Side-chain swaps in a nanobody against a KilA-N domain protein

The target was a KilA-N DNA-binding domain-containing protein from Rhodobacterales.

Target sequence: MSAAKFGRSVGLRDHGGFIALIEAGHVSAIRQKNPKTGRQQYWLSEEEIASFHGRFVTLTTLSNETGHHRNTLKSLLEASRVARFSQDDRDFGANFLREEAIAALQ

Starting nanobody, numbered sequentially along the chain: QVQLVESGGGLVRPGGSLRLSCAASGSTSSIYGVGWYRQAPGKQRELVARILNSGTTFYADSVKGRFTISRDNAKNAVYLQMNSLKPEDTAVYYCNALLYNIDKGDYWGQGTQVTVSS

This is the structural model for those sequences.
């Protein structure tokens, strides 16, 4: 599956979001040239997708898992001081470490 | 693809118990979480409980301490044990499967009616 398609499906933007997670080394992917377009793309195996879900949640995926509305989750995470996952003072969108987010909801 | 079949619904008196079953078939290795939703007439569908492949569980506040979700991997089945049933638990209960690749959508069963009435 293309990484760009997966990243958008979990509610993250391509640039500064899911692709940036891959380029920063937080998500493994295979870089290949698309034979139809000639563009460089990142591709995810099922194992790499499972690894993402094991480490991270987004507001989209956490809403799917818990049934809470996104605004409710945002408020709960803020109340527990769970920040968006970041590196060098830059975040990757509404992406969180799973263990921190789950602890805030328990 | 994934197919889900619910069973175990019925009529029960207040304070009674029921056990719902959700049997999954097809590409079951693509599932990372299974949940139970319910919908009463005129109300929105709400999550009741979910179990993830990790074993992590979530419950609605209205059912905590009364309902227990569990999984039998050998049978590709998820169960909802419902104890201390109340009239407000009356609804159609739906099984739902979340996939690792959420771009393919999610999957729903046909529903099973639970009626709690004296």
């Amino acid at each position: 599956m293309s990484a760009a398609k997966f990243g958008r499906s979990v509610g993250l933007r391509d640039h500064g979001g899911f692709i940036a997670l891959i380029e920063a080394g937080h998500v493994s992917a295979i870089r290949q040239k698309n034979p139809k377009t000639g563009r460089q793309q990142y591709w995810l195996s099922e194992e790499e997708i499972a690894s993402f879900h094991g480490r991270f949640v987004t507001l989209t995926t956490l809403s799917n898992e818990t049934g809470h509305h996104r605004n409710t989750l945002k408020s709960l995470l803020e109340a527990s001081r769970v920040a968006r996952f970041s590196q060098d003072d830059r975040d990757f969108g509404a992406n969180f470490l799973r263990e921190e987010a789950i602890a805030a909801l328990q | 693809q994934v197919q889900l079949v619910e069973s175990g619904g019925g009529l029960v008196r207040p304070g009674g118990s029921l056990r719902l079953s959700c049997a999954a078939s097809g590409s079951t290795s693509s599932i990372y979480g299974v949940g139970w939703y319910r919908q009463a007439p005129g109300k929105q569908r709400e999550l009741v409980a979910r179990i993830l492949n990790s074993g992590t569980t979530f419950y609605a506040d209205s059912v905590k301490g009364r309902f227990t979700i569990s999984r039998d991997n050998a049978k590709n089945a998820v169960y909802l044990q419902m104890n201390s049933l109340k009239p407000e638990d009356t609804a159609v209960y739906y099984c739902n499967a979340l996939l690792y690749n959420i771009d393919k959508g999610d999957y729903w069963g046909q529903g099973t009616q639970v009626t709690v009435s004296s």

All structures and binding effects here were computed rather than measured, and may be mistaken.

Trial 1. The swap Y100->H altered a CDR3 tyrosine that lay against target A50 and H53 and made a backbone hydrogen bond to H53. Placed in the reference (the best design so far, here the starting nanobody), it shifted predicted binding unfavorably and was dropped. The histidine kept those contacts and also reached target I49, so the contacts alone did not explain the loss. A smaller, more polar ring may have covered this helical patch less well.

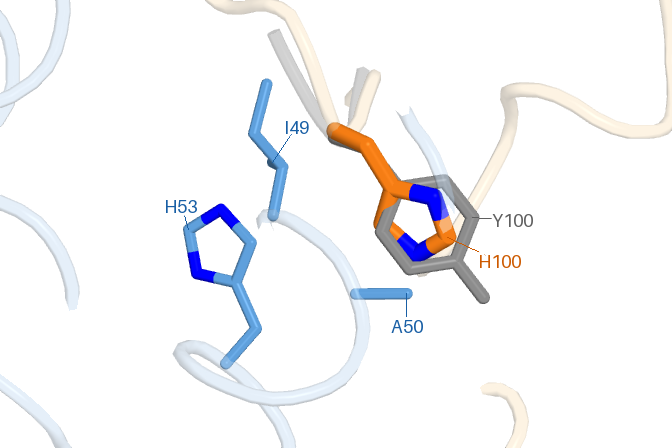
The Y100->H swap beside target I49, A50 and H53, with the old side chain in gray, the new one in orange and target residues in blue. Throughout, dashed lines are the polar contacts of just the one model drawn; some don't hold up in repeat predictions, and the text doesn't count them.

Trial 2. L98->N replaced a CDR3 leucine that rested on target N64 and E65. What it did was sharply reduce predicted binding, and the reference stood. The variant could not be placed on the target with confidence. Asparagine is close to leucine in size but polar, which suggested that the position needed a nonpolar surface against these two target residues.

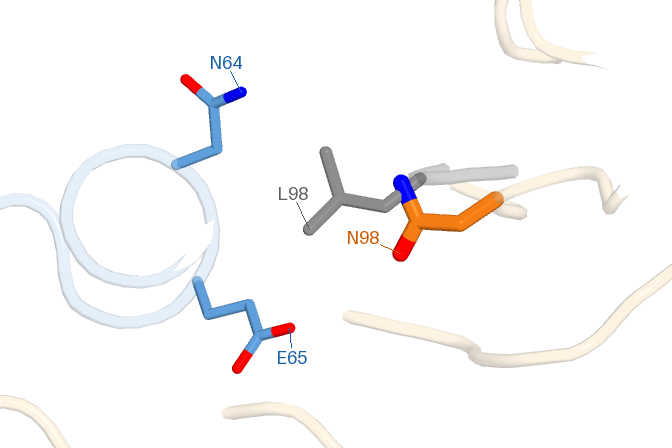
The L98->N swap, shown with target N64 and E65.

Trial 3. T56->N changed a CDR2 threonine that only grazed target I102. When it was put into the binder, computed affinity fell steeply, and the threonine was retained. The asparagine grazed the same residue, leaving the contacts with no explanation to offer. The branched threonine may have helped to shape the loop.

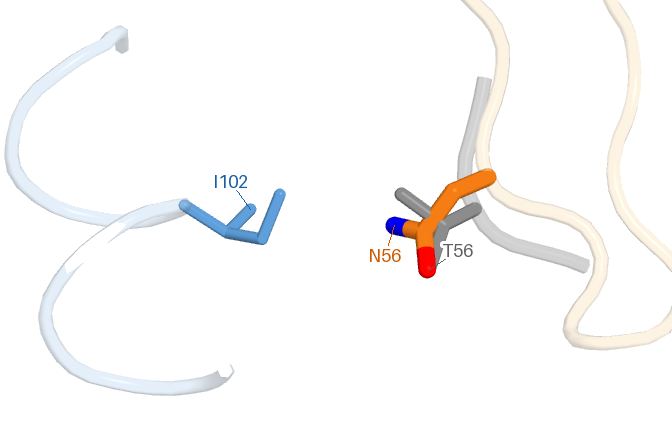
The T56->N swap next to target I102.

Trial 4. L52->Q exchanged a CDR2 leucine that lay against target E65. With it in place, the binder was predicted to underperform the reference by a wide margin, and the swap was discarded. No reliable bound arrangement emerged. Although glutamine can hydrogen-bond to glutamate, a compact hydrocarbon side chain probably fitted better against E65.

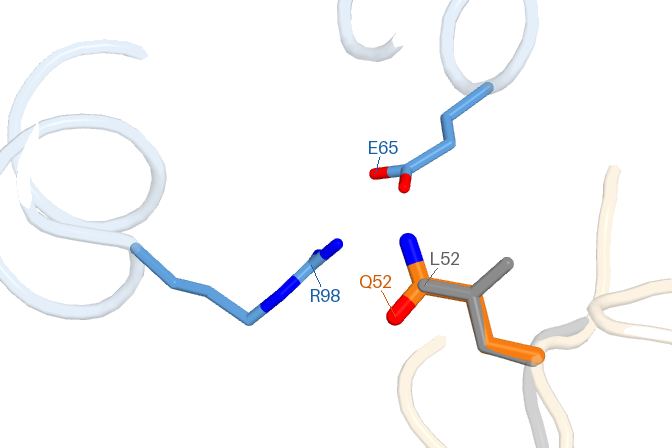
The L52->Q variant laid onto the earlier design's pose, with target E65 and R98.

Trial 5. Y32->L/D103->S changed two loops at once. In CDR1, Y32 touched and hydrogen-bonded to target E65; in CDR3, D103 touched target M1 and K5 and formed a salt bridge with K5. Given this pair, the binder was expected to bind much worse, and the pair was set aside. Its position on the target became uncertain. Leucine cannot donate the tyrosine's hydrogen bond and serine cannot form a salt bridge, but this trial could not separate the two effects.

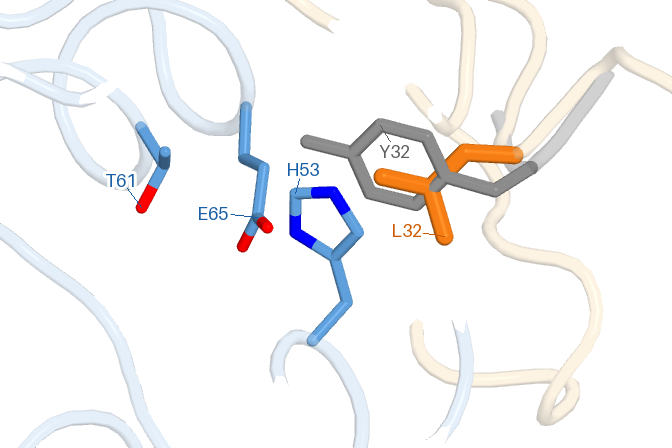
Y32->L in the variant laid onto the earlier design's pose, with target H53, T61 and E65.

Trial 6. L52->W returned to the CDR2 leucine beside target E65. The swap left the nanobody a far weaker predicted binder, and leucine stayed. Again no dependable complex was obtained. Tryptophan is largely nonpolar but much bulkier, so, taken with the glutamine result, the position appeared to depend on size and shape as well as hydrophobicity.

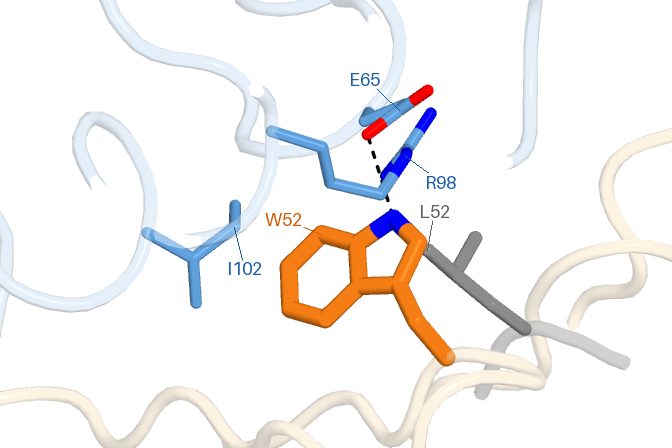
The L52->W swap among target E65, R98 and I102.

Trial 7. R50->Y replaced a CDR2 arginine that hydrogen-bonded to the backbone of target N64 and E65 and also leaned on E65. In the reference, it shifted computed binding very unfavorably and was not kept. The variant had no well-defined binding mode. Arginine can offer several hydrogen bonds to backbone carbonyls from the end of a flexible chain, an arrangement that a rigid ring with one hydroxyl probably could not reproduce.

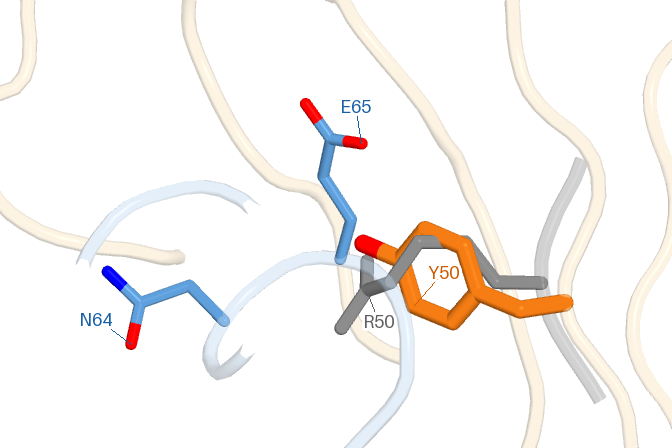
The R50->Y swap facing target N64 and E65.

Trial 8. R50->Q/Y100->N altered both the arginine bonded to the backbone of target N64 and E65 and the tyrosine lying on target A50 and H53. Their joint effect was to cut predicted binding heavily, so the reference was unchanged. The docking of this variant was unresolved. Glutamine lacks the reach and charge of arginine, and asparagine lacks the broad face of tyrosine. Each position had already suffered from a single swap, and either could have contributed here.

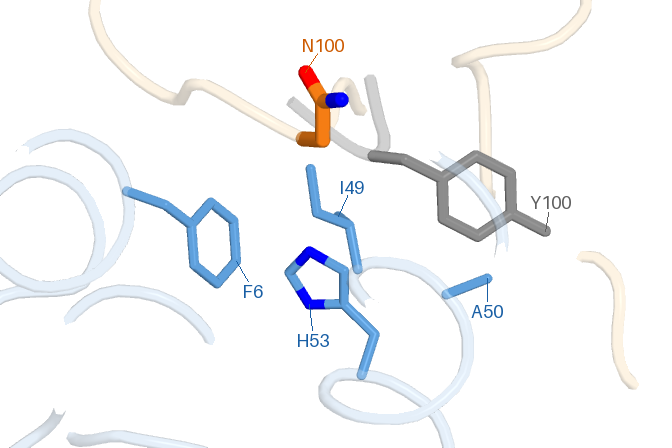
Y100->N in the variant laid onto the earlier design's pose, with target F6, I49, A50 and H53.

Trial 9. F58->N/L98->Y changed the CDR2 phenylalanine that covered target E65, T66 and I102, together with the leucine on target N64 and E65. When both went into the binder, modelled affinity dropped greatly, and neither was carried forward. No trustworthy placement was found. Losing the ring at binder position 58 may have left a gap, and adding one at 98 may have caused crowding; their shares could not be assigned.

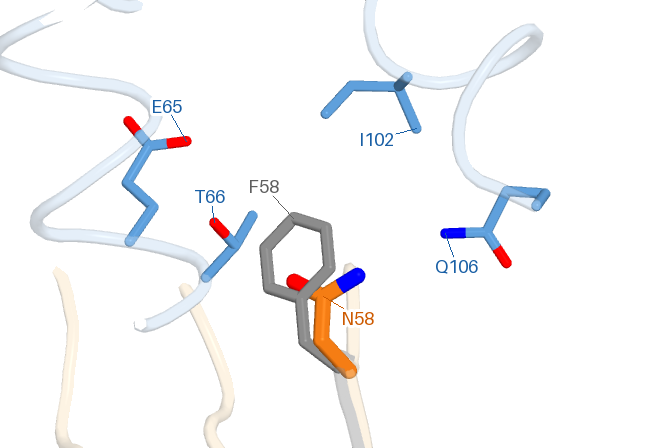
F58->N in the variant laid onto the earlier design's pose, with target E65, T66, I102 and Q106.

Trial 10. V34->M/N101->D combined a CDR1 valine that had no steady target contact with a CDR3 asparagine that touched target M1. With these in place, the binder outperformed the reference in the predictions and became the new reference. M34 likewise made no lasting contact, D101 still touched M1, and binder R50 ceased to lean on target E65 while keeping its backbone hydrogen bonds. The contacts did not account for the gain. Methionine may have filled the nanobody's core better, or aspartate may have suited the positive charge near the start of the target chain, but neither swap was tested alone.

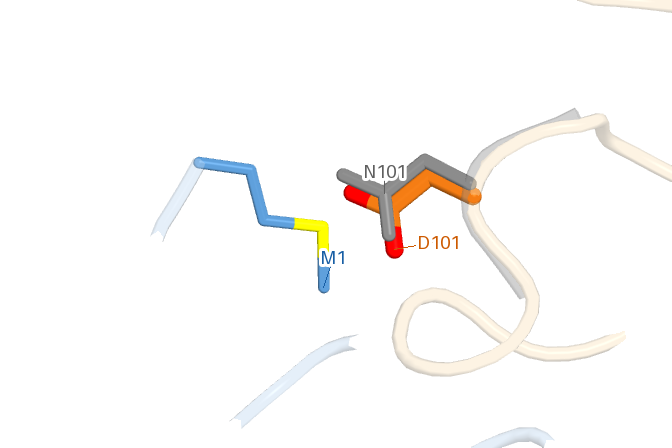
The N101->D swap beside target M1.

Trial 11. F58->L/D101->I replaced the phenylalanine spanning target E65, T66 and I102 and the newly installed aspartate at target M1. A binder given both was expected to bind far worse, and they were rejected. L58 reached only T66, whereas I101 still touched M1. Elsewhere, binder L47 lost target G67, and binder I102 lost target S9 and H53. The smaller leucine apparently could not span the ring's patch, though the loss of charge at binder position 101 may also have mattered.

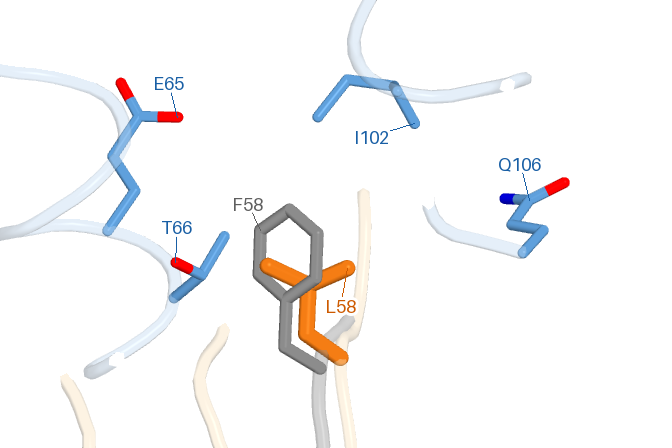
The F58->L swap with target E65, T66, I102 and Q106.

Trial 12. R50->Q/F58->R changed two CDR2 residues, the arginine bonded to the backbone of target N64 and E65 and the phenylalanine over target E65, T66 and I102. The pair made the nanobody a much weaker binder by prediction, and the reference was retained. The complex could not be modelled with confidence. An arginine at binder position 58 evidently did not make up for what was removed, plausibly because backbone hydrogen bonds require exact placement and target I102 suits a nonpolar partner. The two losses could not be disentangled.

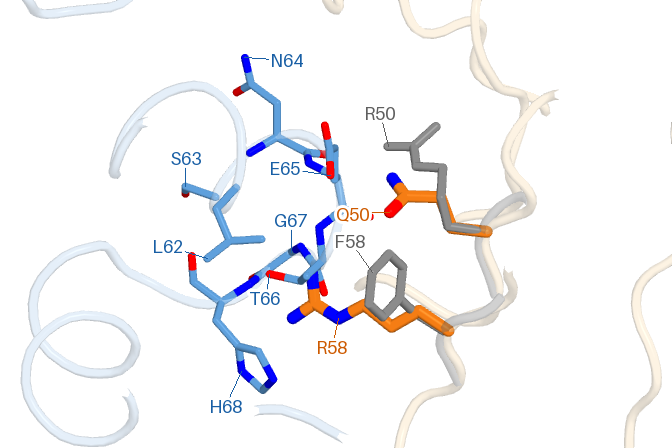
The F58->R/R50->Q variant laid onto the earlier design's pose, with target L62, S63, N64, E65, T66, G67 and H68.

Trial 13. D103->S, now made alone, replaced the CDR3 aspartate that touched target K5 and formed a salt bridge with it. Introduced into the reference, it shifted predicted binding favorably and was carried forward. The serine only brushed target M1, K5 and S9, so no new contact explained the improvement. Exposed salt bridges often contribute little, and a small neutral residue may have eased repulsion with binder D101. The result pointed to Y32->L as the likelier cause of the loss in trial 5, although the background had since changed.

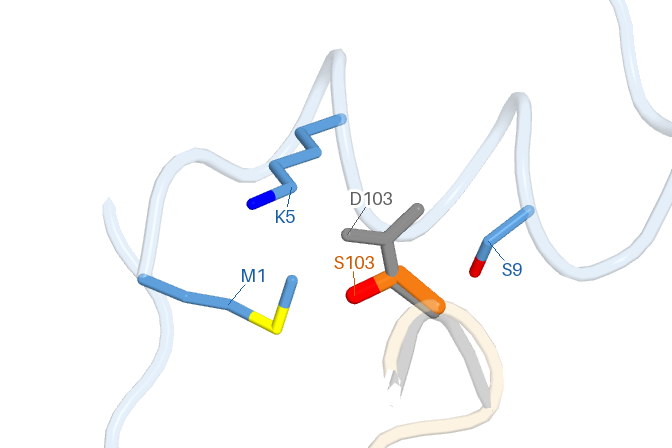
The D103->S swap near target M1, K5 and S9.

Trial 14. I102->Y changed the binder's CDR3 isoleucine, which in the reference sat against target S9, V10, H53 and T61. What it did was boost computed binding, and the variant became the reference. The tyrosine kept those partners and extended to target T60 and N64. Binder R50 again leaned on target E65, while binder S103 settled against target K5 and made a backbone hydrogen bond to S9. The larger ring, with its polar tip, probably filled this partly polar surface between helices more completely and steadied the loop.

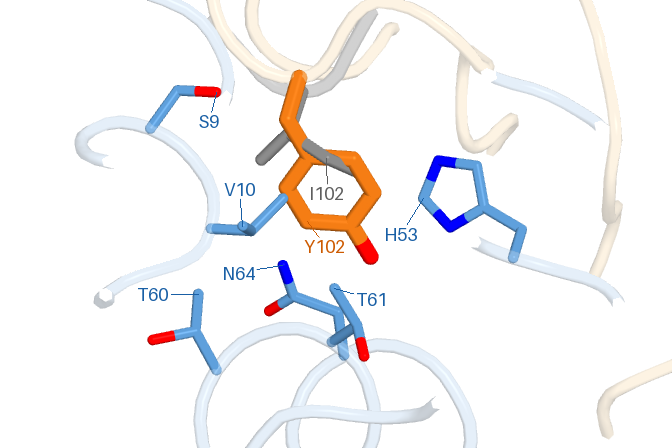
The I102->Y swap among target S9, V10, H53, T60, T61 and N64.

Trial 15. L52->R placed a positive charge at the CDR2 leucine that rested on target E65. With this swap in the binder, predicted affinity fell sharply, and it was not adopted. No credible bound structure resulted, despite the possibility of pairing with the glutamate. Nearby target R98 may have repelled the arginine, but the simpler inference, shared with glutamine and tryptophan, was that longer or bulkier side chains did not fit where leucine did.

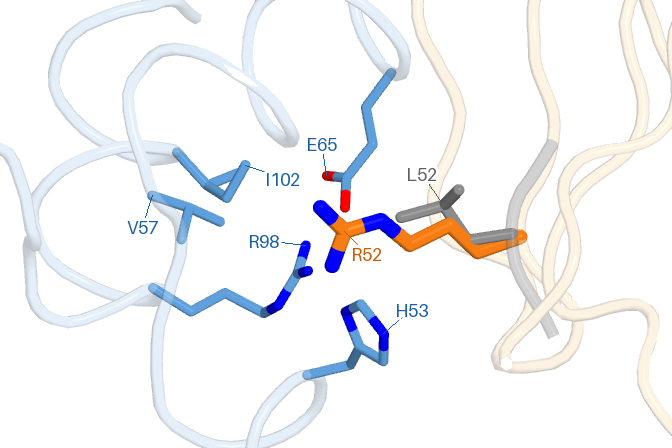
The L52->R variant laid onto the earlier design's pose, with target H53, V57, E65, R98 and I102.

Trial 16. Y102->G removed the binder side chain that contacted target S9, V10, H53, T60, T61 and N64. So modified, the binder fell far short of the reference in predicted binding, and tyrosine was kept. The glycine made only glancing contact with S9 and N64. Binder S103 lost its contact with target K5 and its hydrogen bond to S9. Binder Y100 gained target I49 and binder D101 gained a backbone hydrogen bond to S9, but these did not compensate. The order of glycine, isoleucine and tyrosine suggested that filling this space drove the outcome, with glycine perhaps also loosening the loop.

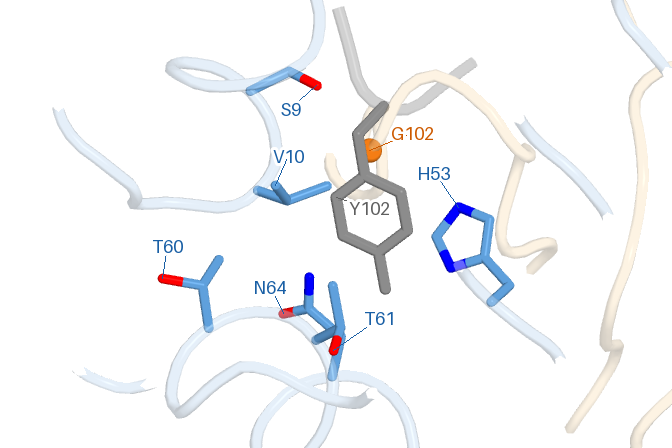
The Y102->G swap with target S9, V10, H53, T60, T61 and N64.

The best design overall was that of trial 14, carrying V34->M/N101->D/I102->Y/D103->S. It was predicted to bind far better than the starting nanobody, and its interface was modelled with confidence.

Final sequence: QVQLVESGGGLVRPGGSLRLSCAASGSTSSIYGMGWYRQAPGKQRELVARILNSGTTFYADSVKGRFTISRDNAKNAVYLQMNSLKPEDTAVYYCNALLYDYSKGDYWGQGTQVTVSS

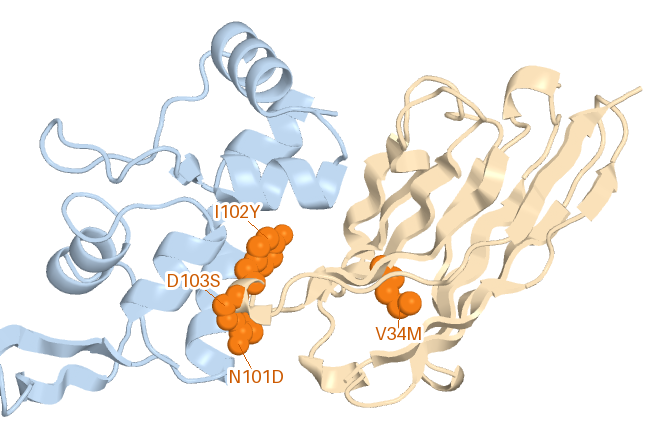
The whole final complex, with the target in pale blue, the binder in pale orange and the side chains that differ from the start as orange spheres.

The predictions favored a binder that closely surrounded target N64, E65 and T66. On the binder, this meant arginine at 50 for backbone hydrogen bonds, tyrosine at 32 for a hydrogen bond to E65, compact nonpolar leucines at 52 and 98, and phenylalanine at 58 reaching across to target I102. The evidence for Y32 and F58 came only from paired swaps. Framework L47, which was never varied, covered target T66 and G67.

In CDR3, the predictions favored tyrosine at 100 against target A50 and H53, and a large aromatic side chain at 102 spanning target S9, V10, H53, T60, T61 and N64. Serine at 103 was preferred to an aspartate bridging to target K5, while binder D101 and M34 were supported only as a pair. They disfavored polar or oversized replacements for the leucines, loss of binder R50, smaller side chains at 58, 100 or 102, and asparagine in place of binder T56.